The binder covers a stretch of β-sheet on an N-acetyltransferase from Roseitalea porphyridii, where hydrophobic side chains lie beside charged ones. It also follows the target's C-terminal tail, which is rich in lysine and arginine.

Target sequence: MVDVASLPIAREEYDGKGRYLIAAPGGATAEMSYSRVNDGLIIIDHTEVPDAFRGTGTGRRLLDQLIADARAANTRIVPLCPFAKAQFDRHPEWVDLLETRVRVKPKPER

Starting binder: MIKFDFQILEIPDPNNKEIYIIIVYFYDKNGILKRIIFIFALIKNPDTGKYKLLKLSYAAKGIDDEEIIRKAKEAAMEMLKELLQ

Here is the predicted structure of the unmutated complex.
């Protein structure tokens, strides 16, 4: 009977680590976490949406809030977590937020 | 003995000279793939050509084993040394 779509999103950041989270009654917590590289660059590194939130669009709500904050702060994003990466792939309108200078480096040979 | 695998990303950043992201992958006791993300901010000394580590941070969500985190950090540092030579 709790409408998870109405639960508030909280944001916290400390010492270069941050997250967006939604806490349900009963203790389940959905979160999207990021690592701050500098004032203008974050890396979305983890998304966790427990079964209590499955099918409710909660991961997308967390990302939408992160994107809104990034636009307001002129912050670029490396969407490293698979959920965020997939969402950016499906949303060409978010390309202005991508950190496009990322280069994949090969591992040194043995 | 834990076997680590790696993914390496480089980001040139005008505010920091070079950023390396070294992702360390391993399987936990239950066979579940885990990762720890290490972020290295470096500056190159223009006179010596040597790199100086300005900041190291990491994300280890869902990993409580401090020994594994320490070992992964050592592996990431070794990888960084190989990349910078």
């Amino acid at each position: 009977m709790v409408d998870v779509a109405s639960l508030p999103i909280a944001r916290e950041e400390y010492d270069g680590k941050g997250r967006y989270l939604i806490a349900a009654p009963g203790g389940a917590t959905a979160e999207m976490s990021y690592s701050r590289v500098n004032d203008g660059l974050i890396i979305i590194d983890h998304t966790e949406v427990p079964d209590a939130f499955r099918g409710t669009g909660t991961g997308r709500r967390l990302l939408d809030q992160l994107i809104a904050d990034a636009r307001a702060a002129n912050t670029r994003i490396v969407p490293l977590c698979p959920f965020a990466k997939a969402q950016f792939d499906r949303h060409p309108e978010w390309v202005d937020l991508l950190e496009t200078r990322v280069r994949v480096k090969p591992k040194p040979e043995r | 003995m834990i076997k680590f695998d790696f993914q390496i990303l480089e980001i040139p950043d005008p505010n920091n000279k070079e950023i390396y992201i070294i992702i360390v992958y391993f399987y936990d006791k239950n066979g579940i793939l885990k990762r720890i993300i290490f972020i290295f901010a470096l500056i190159k000394n223009p006179d010596t050509g040597k790199y100086k580590l300005l900041k190291l941070s990491y994300a280890a969500k869902g990993i409580d084993d401090e020994e594994i985190i320490r070992k992964a950090k050592e592996a990431a540092m070794e990888m960084l040394k190989e990349l910078l030579q």

The binder's first strand pairs with the tail along target R101 to K105, its other strands face the region around target I43, D45 and L80, and its helix meets target P108. All structures and outcomes here are computed predictions, and none comes from an experiment. Each step mutates the baseline, the best design up to that point, and is compared with it.

## Step 1: I8M, D13N, I39V, K61R

Binder I8 lies against target K105 and K107, D13 grazes target R101, I39 meets target I43, and K61 contacts target E31 and H46. What follows from the conservative set I8M, D13N, I39V and K61R?

Result: The design ranks far lower. M8 keeps the backbone hydrogen bond to target K105, and R61 the salt bridge to target E31, but V39 shifts to target V37. Binder F6, I37 and A59 also lose contacts, suggesting a wider disturbance that cannot be assigned to one mutation.

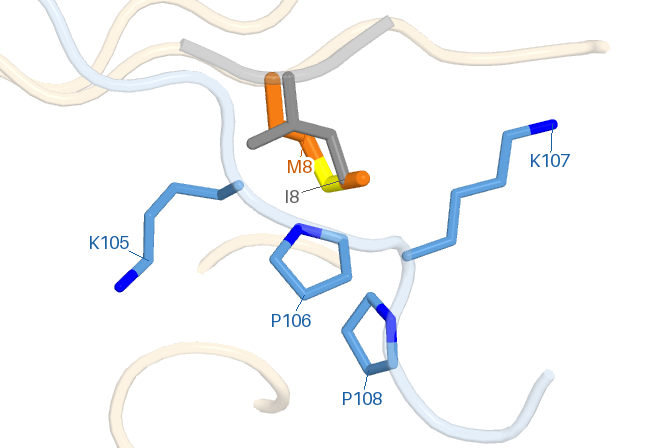
I8M beside target K105 to P108, with the old side chain gray, the new one orange and target residues blue. Dashes in these pictures mark polar contacts in a single prediction; a bond that most other predictions lack is treated as absent in the text.

## Step 2: I11F, R35Q

Binder I11 rests against target E99 and V102, while R35, in the third strand, hydrogen-bonds to the backbone of target D45. How do I11F and R35Q fare?

Result: The pair is predicted to be severely damaging. F11 reaches target L41, R101 and V102, but Q35 only brushes the target, and binder P12 loses its hydrogen bond to target R101. Either missing hydrogen bond could contribute.

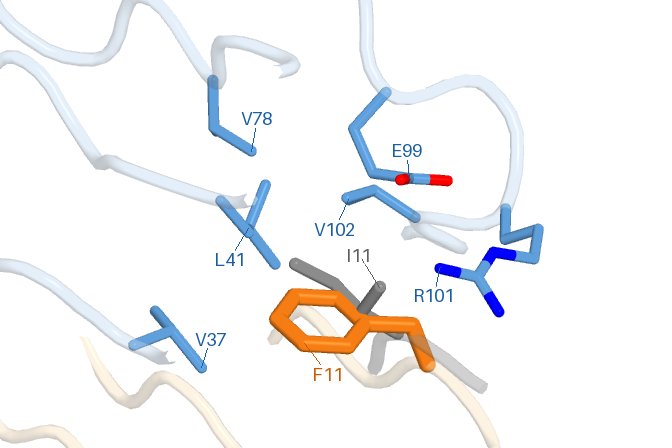
I11F among target L41, E99, R101 and V102.

## Step 3: P12E, N16T, I37N, K61H

Binder P12 touches target R101 and R103, I37 covers target D45 and L80, and K61 pairs with target E31. Binder N16 has no stable partner. What do P12E, N16T, I37N and K61H do?

Result: They are predicted to be tolerated, with no gain, so the baseline stays. E12 forms a salt bridge with target R103 and a backbone bond with R101, while N37 and H61 hydrogen-bond to target D45 and H46 respectively. These polar contacts may offset what is given up.

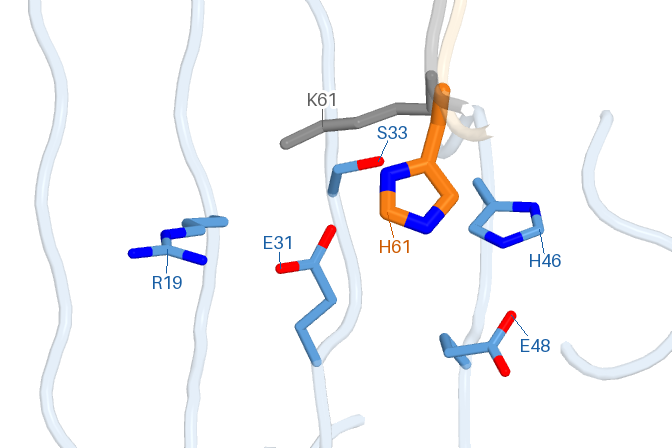
K61H near target E31, S33 and H46.

## Step 4: R35G

Binder R35 reaches the backbone of target D45. What happens when R35G alone removes its side chain?

Result: The predicted effect is strongly negative. G35 makes no lasting contact, and binder F38 and F40 replace I37 and I39 against target I43, D45 and L80. The arginine thus appears to help hold the third strand in position.

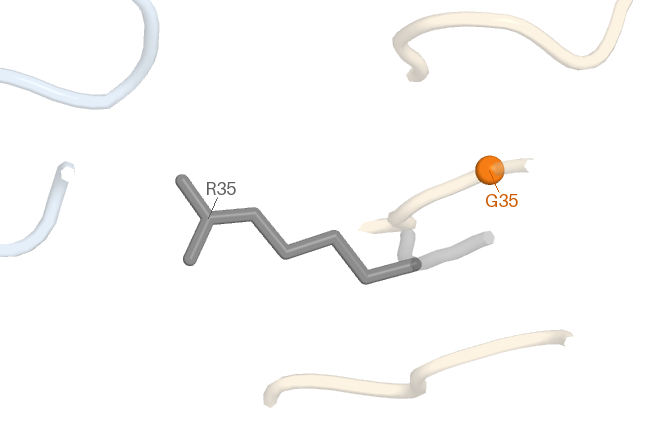
R35G, with the old binder laid onto the new pose and no target residue near enough to draw.

## Step 5: K55E

Binder K55, in the fourth strand, only skims target R36. Does reversing its charge with K55E matter?

Result: The rank is essentially unchanged, and the mutation is not kept. E55 finds no regular partner, although binder S57 now touches target K17 and hydrogen-bonds to target S35. Position 55 is probably too peripheral for its charge to count for much.

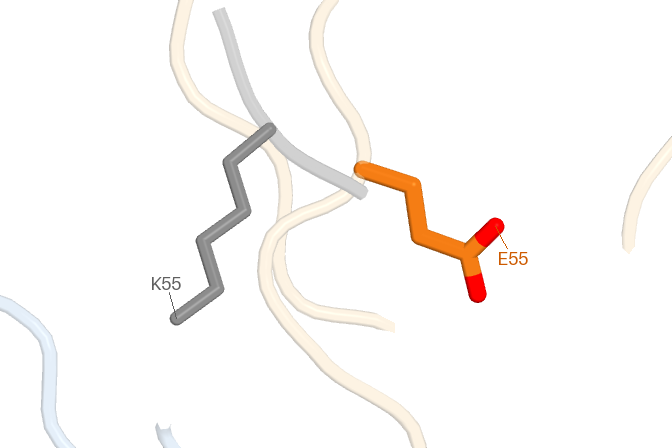
K55E, with the old binder overlaid on the new pose and no target residue within drawing range.

## Step 6: I21L

Binder I21, in the second strand, sits against target I43. What comes of moving its side-chain branch with I21L?

Result: The predicted effect is neutral, and the baseline keeps I21. Leucine meets the same target residue, so this hydrophobic contact seems to accept either shape.

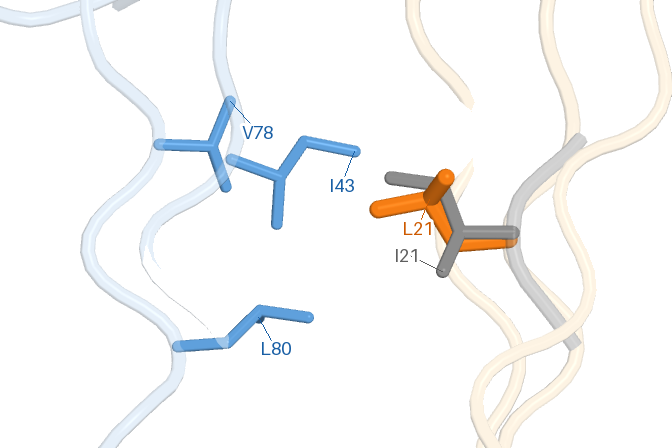
I21L with target I43, V78 and L80.

## Step 7: I8V, R35L, A59F, L83P

Binder I8 lies along target K105 and K107, R35 and A59 both meet target D45, and L83 touches target P108. Where do I8V, R35L, A59F and L83P leave the design?

Result: It ranks far below the baseline. V8 retains target K105 but not K107, L35 cannot supply the side-chain hydrogen bond, F59 moves to target G16, K17 and S35, and P83 loses contact. The lost bond is a plausible cause, though proline may also distort the helix.

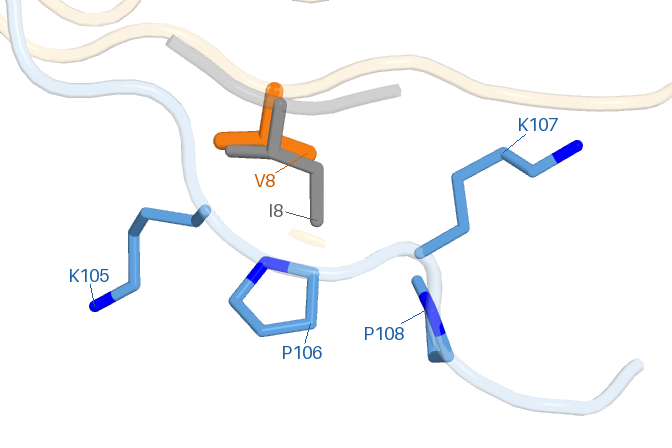
I8V alongside target K105 to P108.

## Step 8: F26I, Y27E, D28N, R35S

Binder F26, Y27 and D28 have no lasting contact with the target, whereas R35 bonds to target D45. What is the effect of F26I, Y27E, D28N and R35S?

Result: The set is predicted to impair binding. S35 loses contact, and binder A59 leaves target D45. Serine is probably too short to stand in for arginine, although the other mutations could affect the binder's fold.

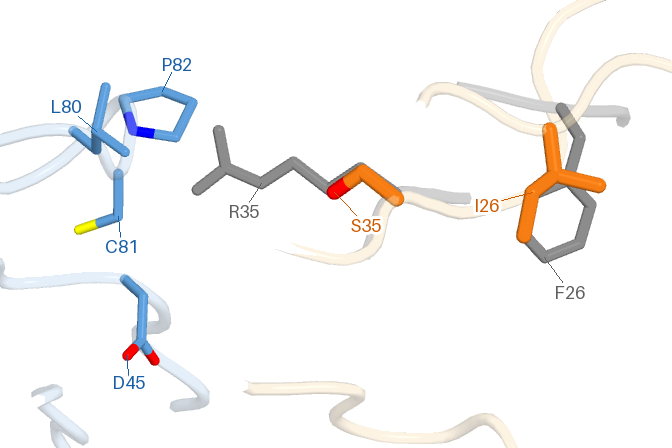
R35S and F26I, shown with target D45, L80, C81 and P82.

## Step 9: F6L, R35D, K55E, M79F

Binder F6 touches target K107, R35 bonds to target D45, K55 grazes target R36, and M79 meets target P108. How does the complex respond to F6L, R35D, K55E and M79F?

Result: The combination is predicted to be highly damaging. The binder cannot be placed reliably, so contacts offer no explanation. Repulsion between binder D35 and target D45 is chemically plausible but remains a guess.

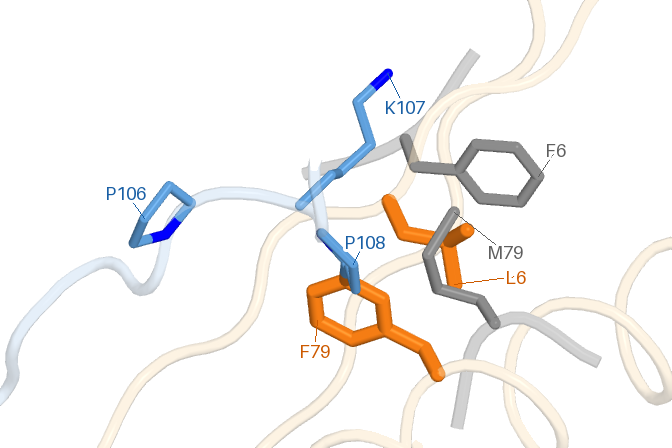
M79F and F6L with target P106, K107 and P108.

## Step 10: P12A, I37A

Binder P12 lies against target R101 and R103, and I37 against target D45 and L80. What if P12A and I37A trim both?

Result: The design ranks lower. A12 makes only glancing contact with target R101, as does A37 with target L80, and binder A59 loses target D45. A new salt bridge from binder E10 to target R103 apparently cannot make up for the reduced packing.

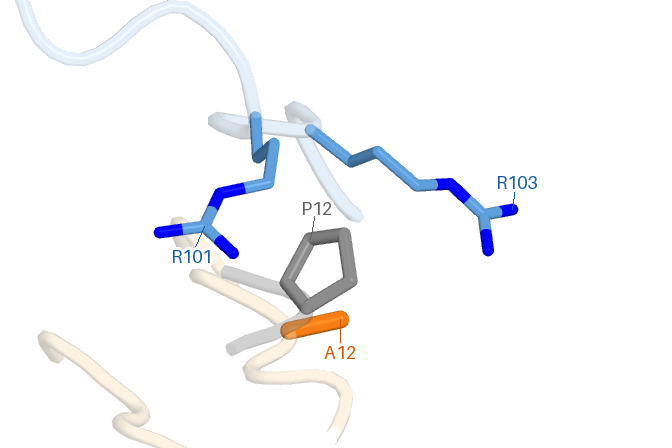
P12A next to target R101 and R103.

## Step 11: A59L, E82D

Binder A59 sits against target D45, and E82 against target P108. A59L enlarges one side chain and E82D shortens the other. Which way does the ranking go?

Result: The predicted effect is negative. Both residues keep their partners, so the contacts do not explain the decline.

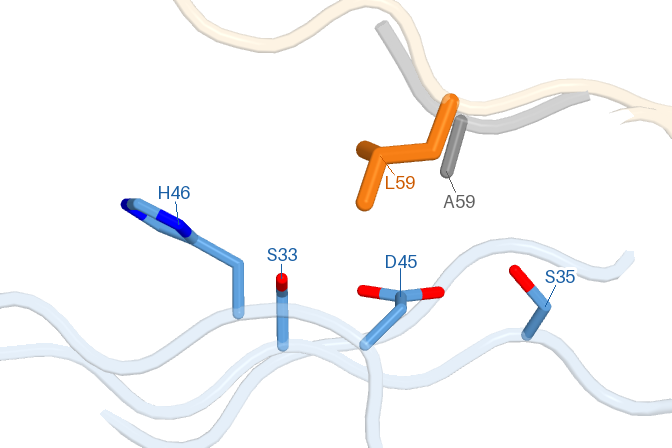
A59L amid target S33, S35, D45 and H46.

## Step 12: E10I, R35F, K61E, E82Q

Binder E10 and K61 form salt bridges with target K105 and E31 respectively, R35 bonds to target D45, and E82 touches target P108. What do E10I, R35F, K61E and E82Q bring?

Result: They are predicted to impair binding greatly. I10 preserves the backbone pairing with target R103, but both salt bridges disappear, and F35 and Q82 hardly reach their partners. Target E31 may repel E61, compounding the loss of the arginine's hydrogen bond.

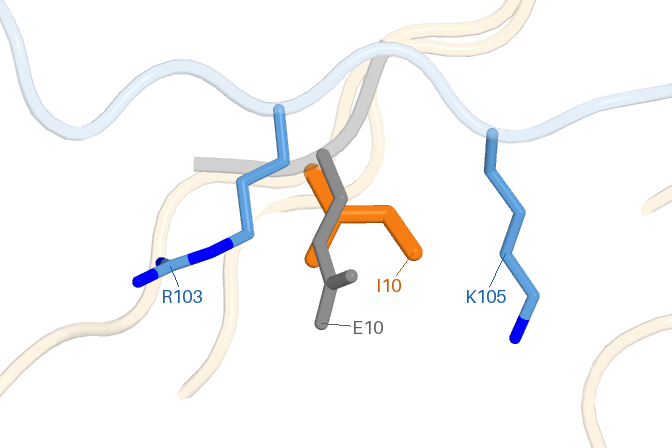
E10I with target R103 and K105.

## Step 13: A59L, K61Y

Binder A59 contacts target D45, and nearby K61 contacts target E31 and H46. How does A59L do in the company of K61Y?

Result: This pair ranks lower. L59 stays on target D45 and Y61 on target H46, but the salt bridge is gone. That bridge also vanishes in step 3 without net cost, so some suspicion falls on the leucine shared with step 11, though it is not tested alone.

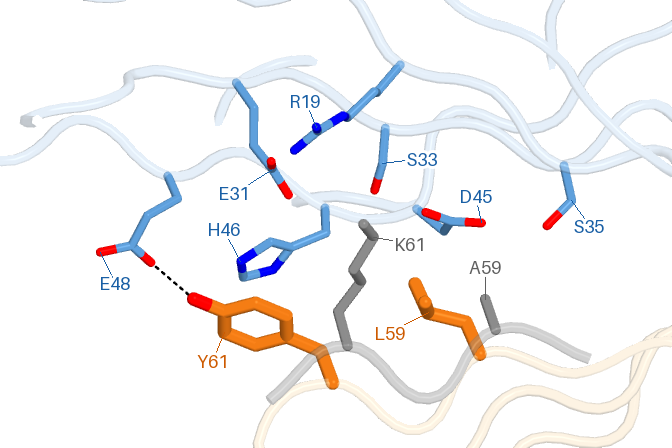
K61Y and A59L facing target E31, D45 and H46.

## Step 14: I11R, K61L

Binder I11 lies by target E99 and V102, and K61 by target E31 and H46. What happens if I11R adds a positive charge while K61L removes one?

Result: The predicted effect is large and negative. R11 gains a salt bridge to target E99 but approaches the like charge of target R101, which loses its hydrogen bond with binder P12. L61 retains only target H46, and binder E82 leaves target P108. As in step 2, a larger residue at 11 may unsettle the pairing with the tail.

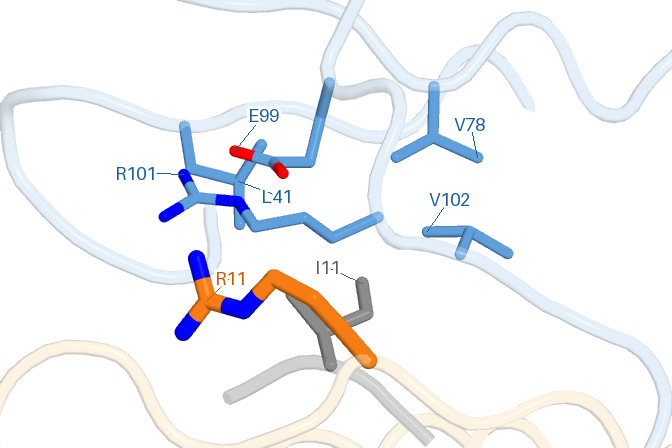
I11R among target L41, E99, R101 and V102.

## Step 15: E10S, S57T

Binder E10 pairs its backbone with target R103 and its charge with target K105, while S57 has no consistent contact. What should we expect of E10S and S57T?

Result: The pair is predicted to be advantageous and enters the baseline. S10 keeps the backbone bond and still touches target K105, without the salt bridge, and T57 brushes target K17. The contacts do not readily explain the gain, though threonine's preference for β-strands may help.

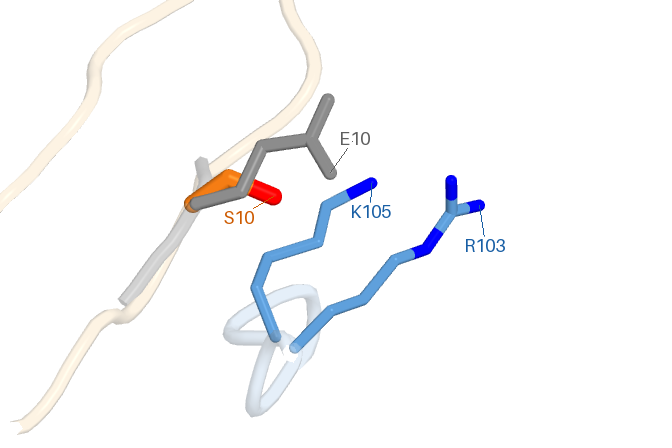
E10S beside target R103 and K105.

## Step 16: A41W

Binder A41, in the third strand, makes no sustained contact with the target. What does the much larger side chain of A41W do here?

Result: It is predicted to improve binding and is carried forward. W41 lies against target V37 and hydrogen-bonds to its backbone, and binder I23 regains its starting contact with target L80. Tryptophan probably spans a gap that alanine cannot, offering both a broad ring and an NH donor.

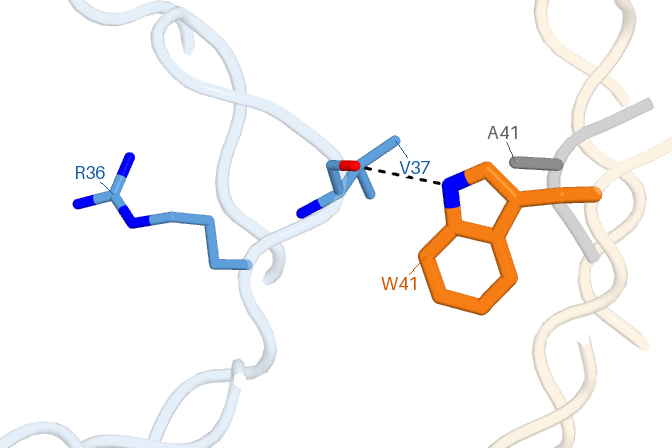
A41W next to target R36 and V37.

## Step 17: Y20W, I23Q, M79E, E82L

In this baseline, binder Y20 touches target K105 and I23 touches target L80. Binder M79 and E82 meet target P108, with E82 near the like charge of target E109. How do Y20W, I23Q, M79E and E82L compare?

Result: The design ranks higher and becomes the baseline. All four positions keep their packing partners, E79 adds a salt bridge to target R110, and L82 removes the like-charge encounter, although binder I8 loses target K107. Better charge matching along the helix is a likely reason, but no mutation is isolated.

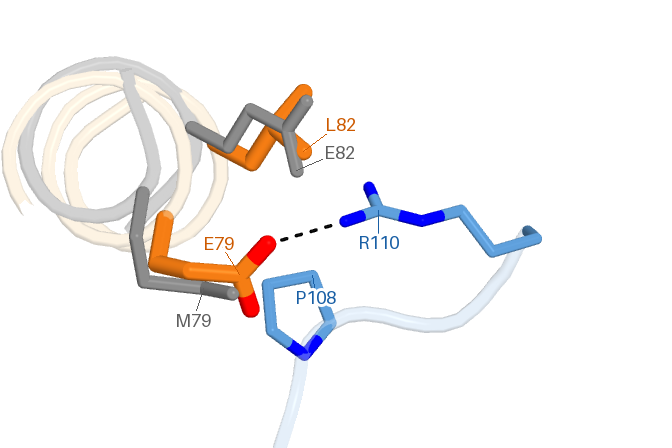
M79E and E82L with target P108 and R110.

## What the predictions favor

The best design comes from step 17 and ranks far above the start. It carries E10S, Y20W, I23Q, A41W, S57T, M79E and E82L.

Final binder: MIKFDFQILSIPDPNNKEIWIIQVYFYDKNGILKRIIFIFWLIKNPDTGKYKLLKLTYAAKGIDDEEIIRKAKEAAMEELKLLLQ

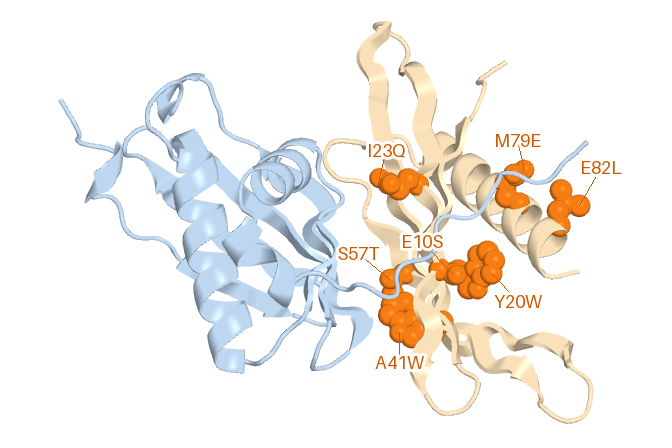
The whole final complex, with the target pale blue, the binder pale orange and side chains that differ from the start as orange spheres.

Along the target's tail, the predictions favor backbone hydrogen bonds from binder positions 8, 10 and 12 to target K105, R103 and R101, supported by aliphatic side chains at 8, 9 and 11. Serine suffices at 10. Binder D5 and E79 supply acidic partners for target K107 and R110, while leucines at binder 82 and 83 cover target P108.

On the sheet, they favor arginine at binder 35, reaching the backbone of target D45, and tryptophan at 41, reaching target V37. Single mutations support both choices, and every design lacking R35 ranks lower. Binder I21 and I39 provide hydrophobic cover for target I43, with leucine also tolerated at 21. Binder 37 seems to need enough length to reach target D45 and L80, and 61 a polar partner for target E31 or H46.

The predictions argue most clearly against replacing binder R35. With less certainty, since these mutations come in groups, they also disfavor larger side chains at binder 11 or 59, an acid at 61, proline at 83, and trimming both 12 and 37 to alanine.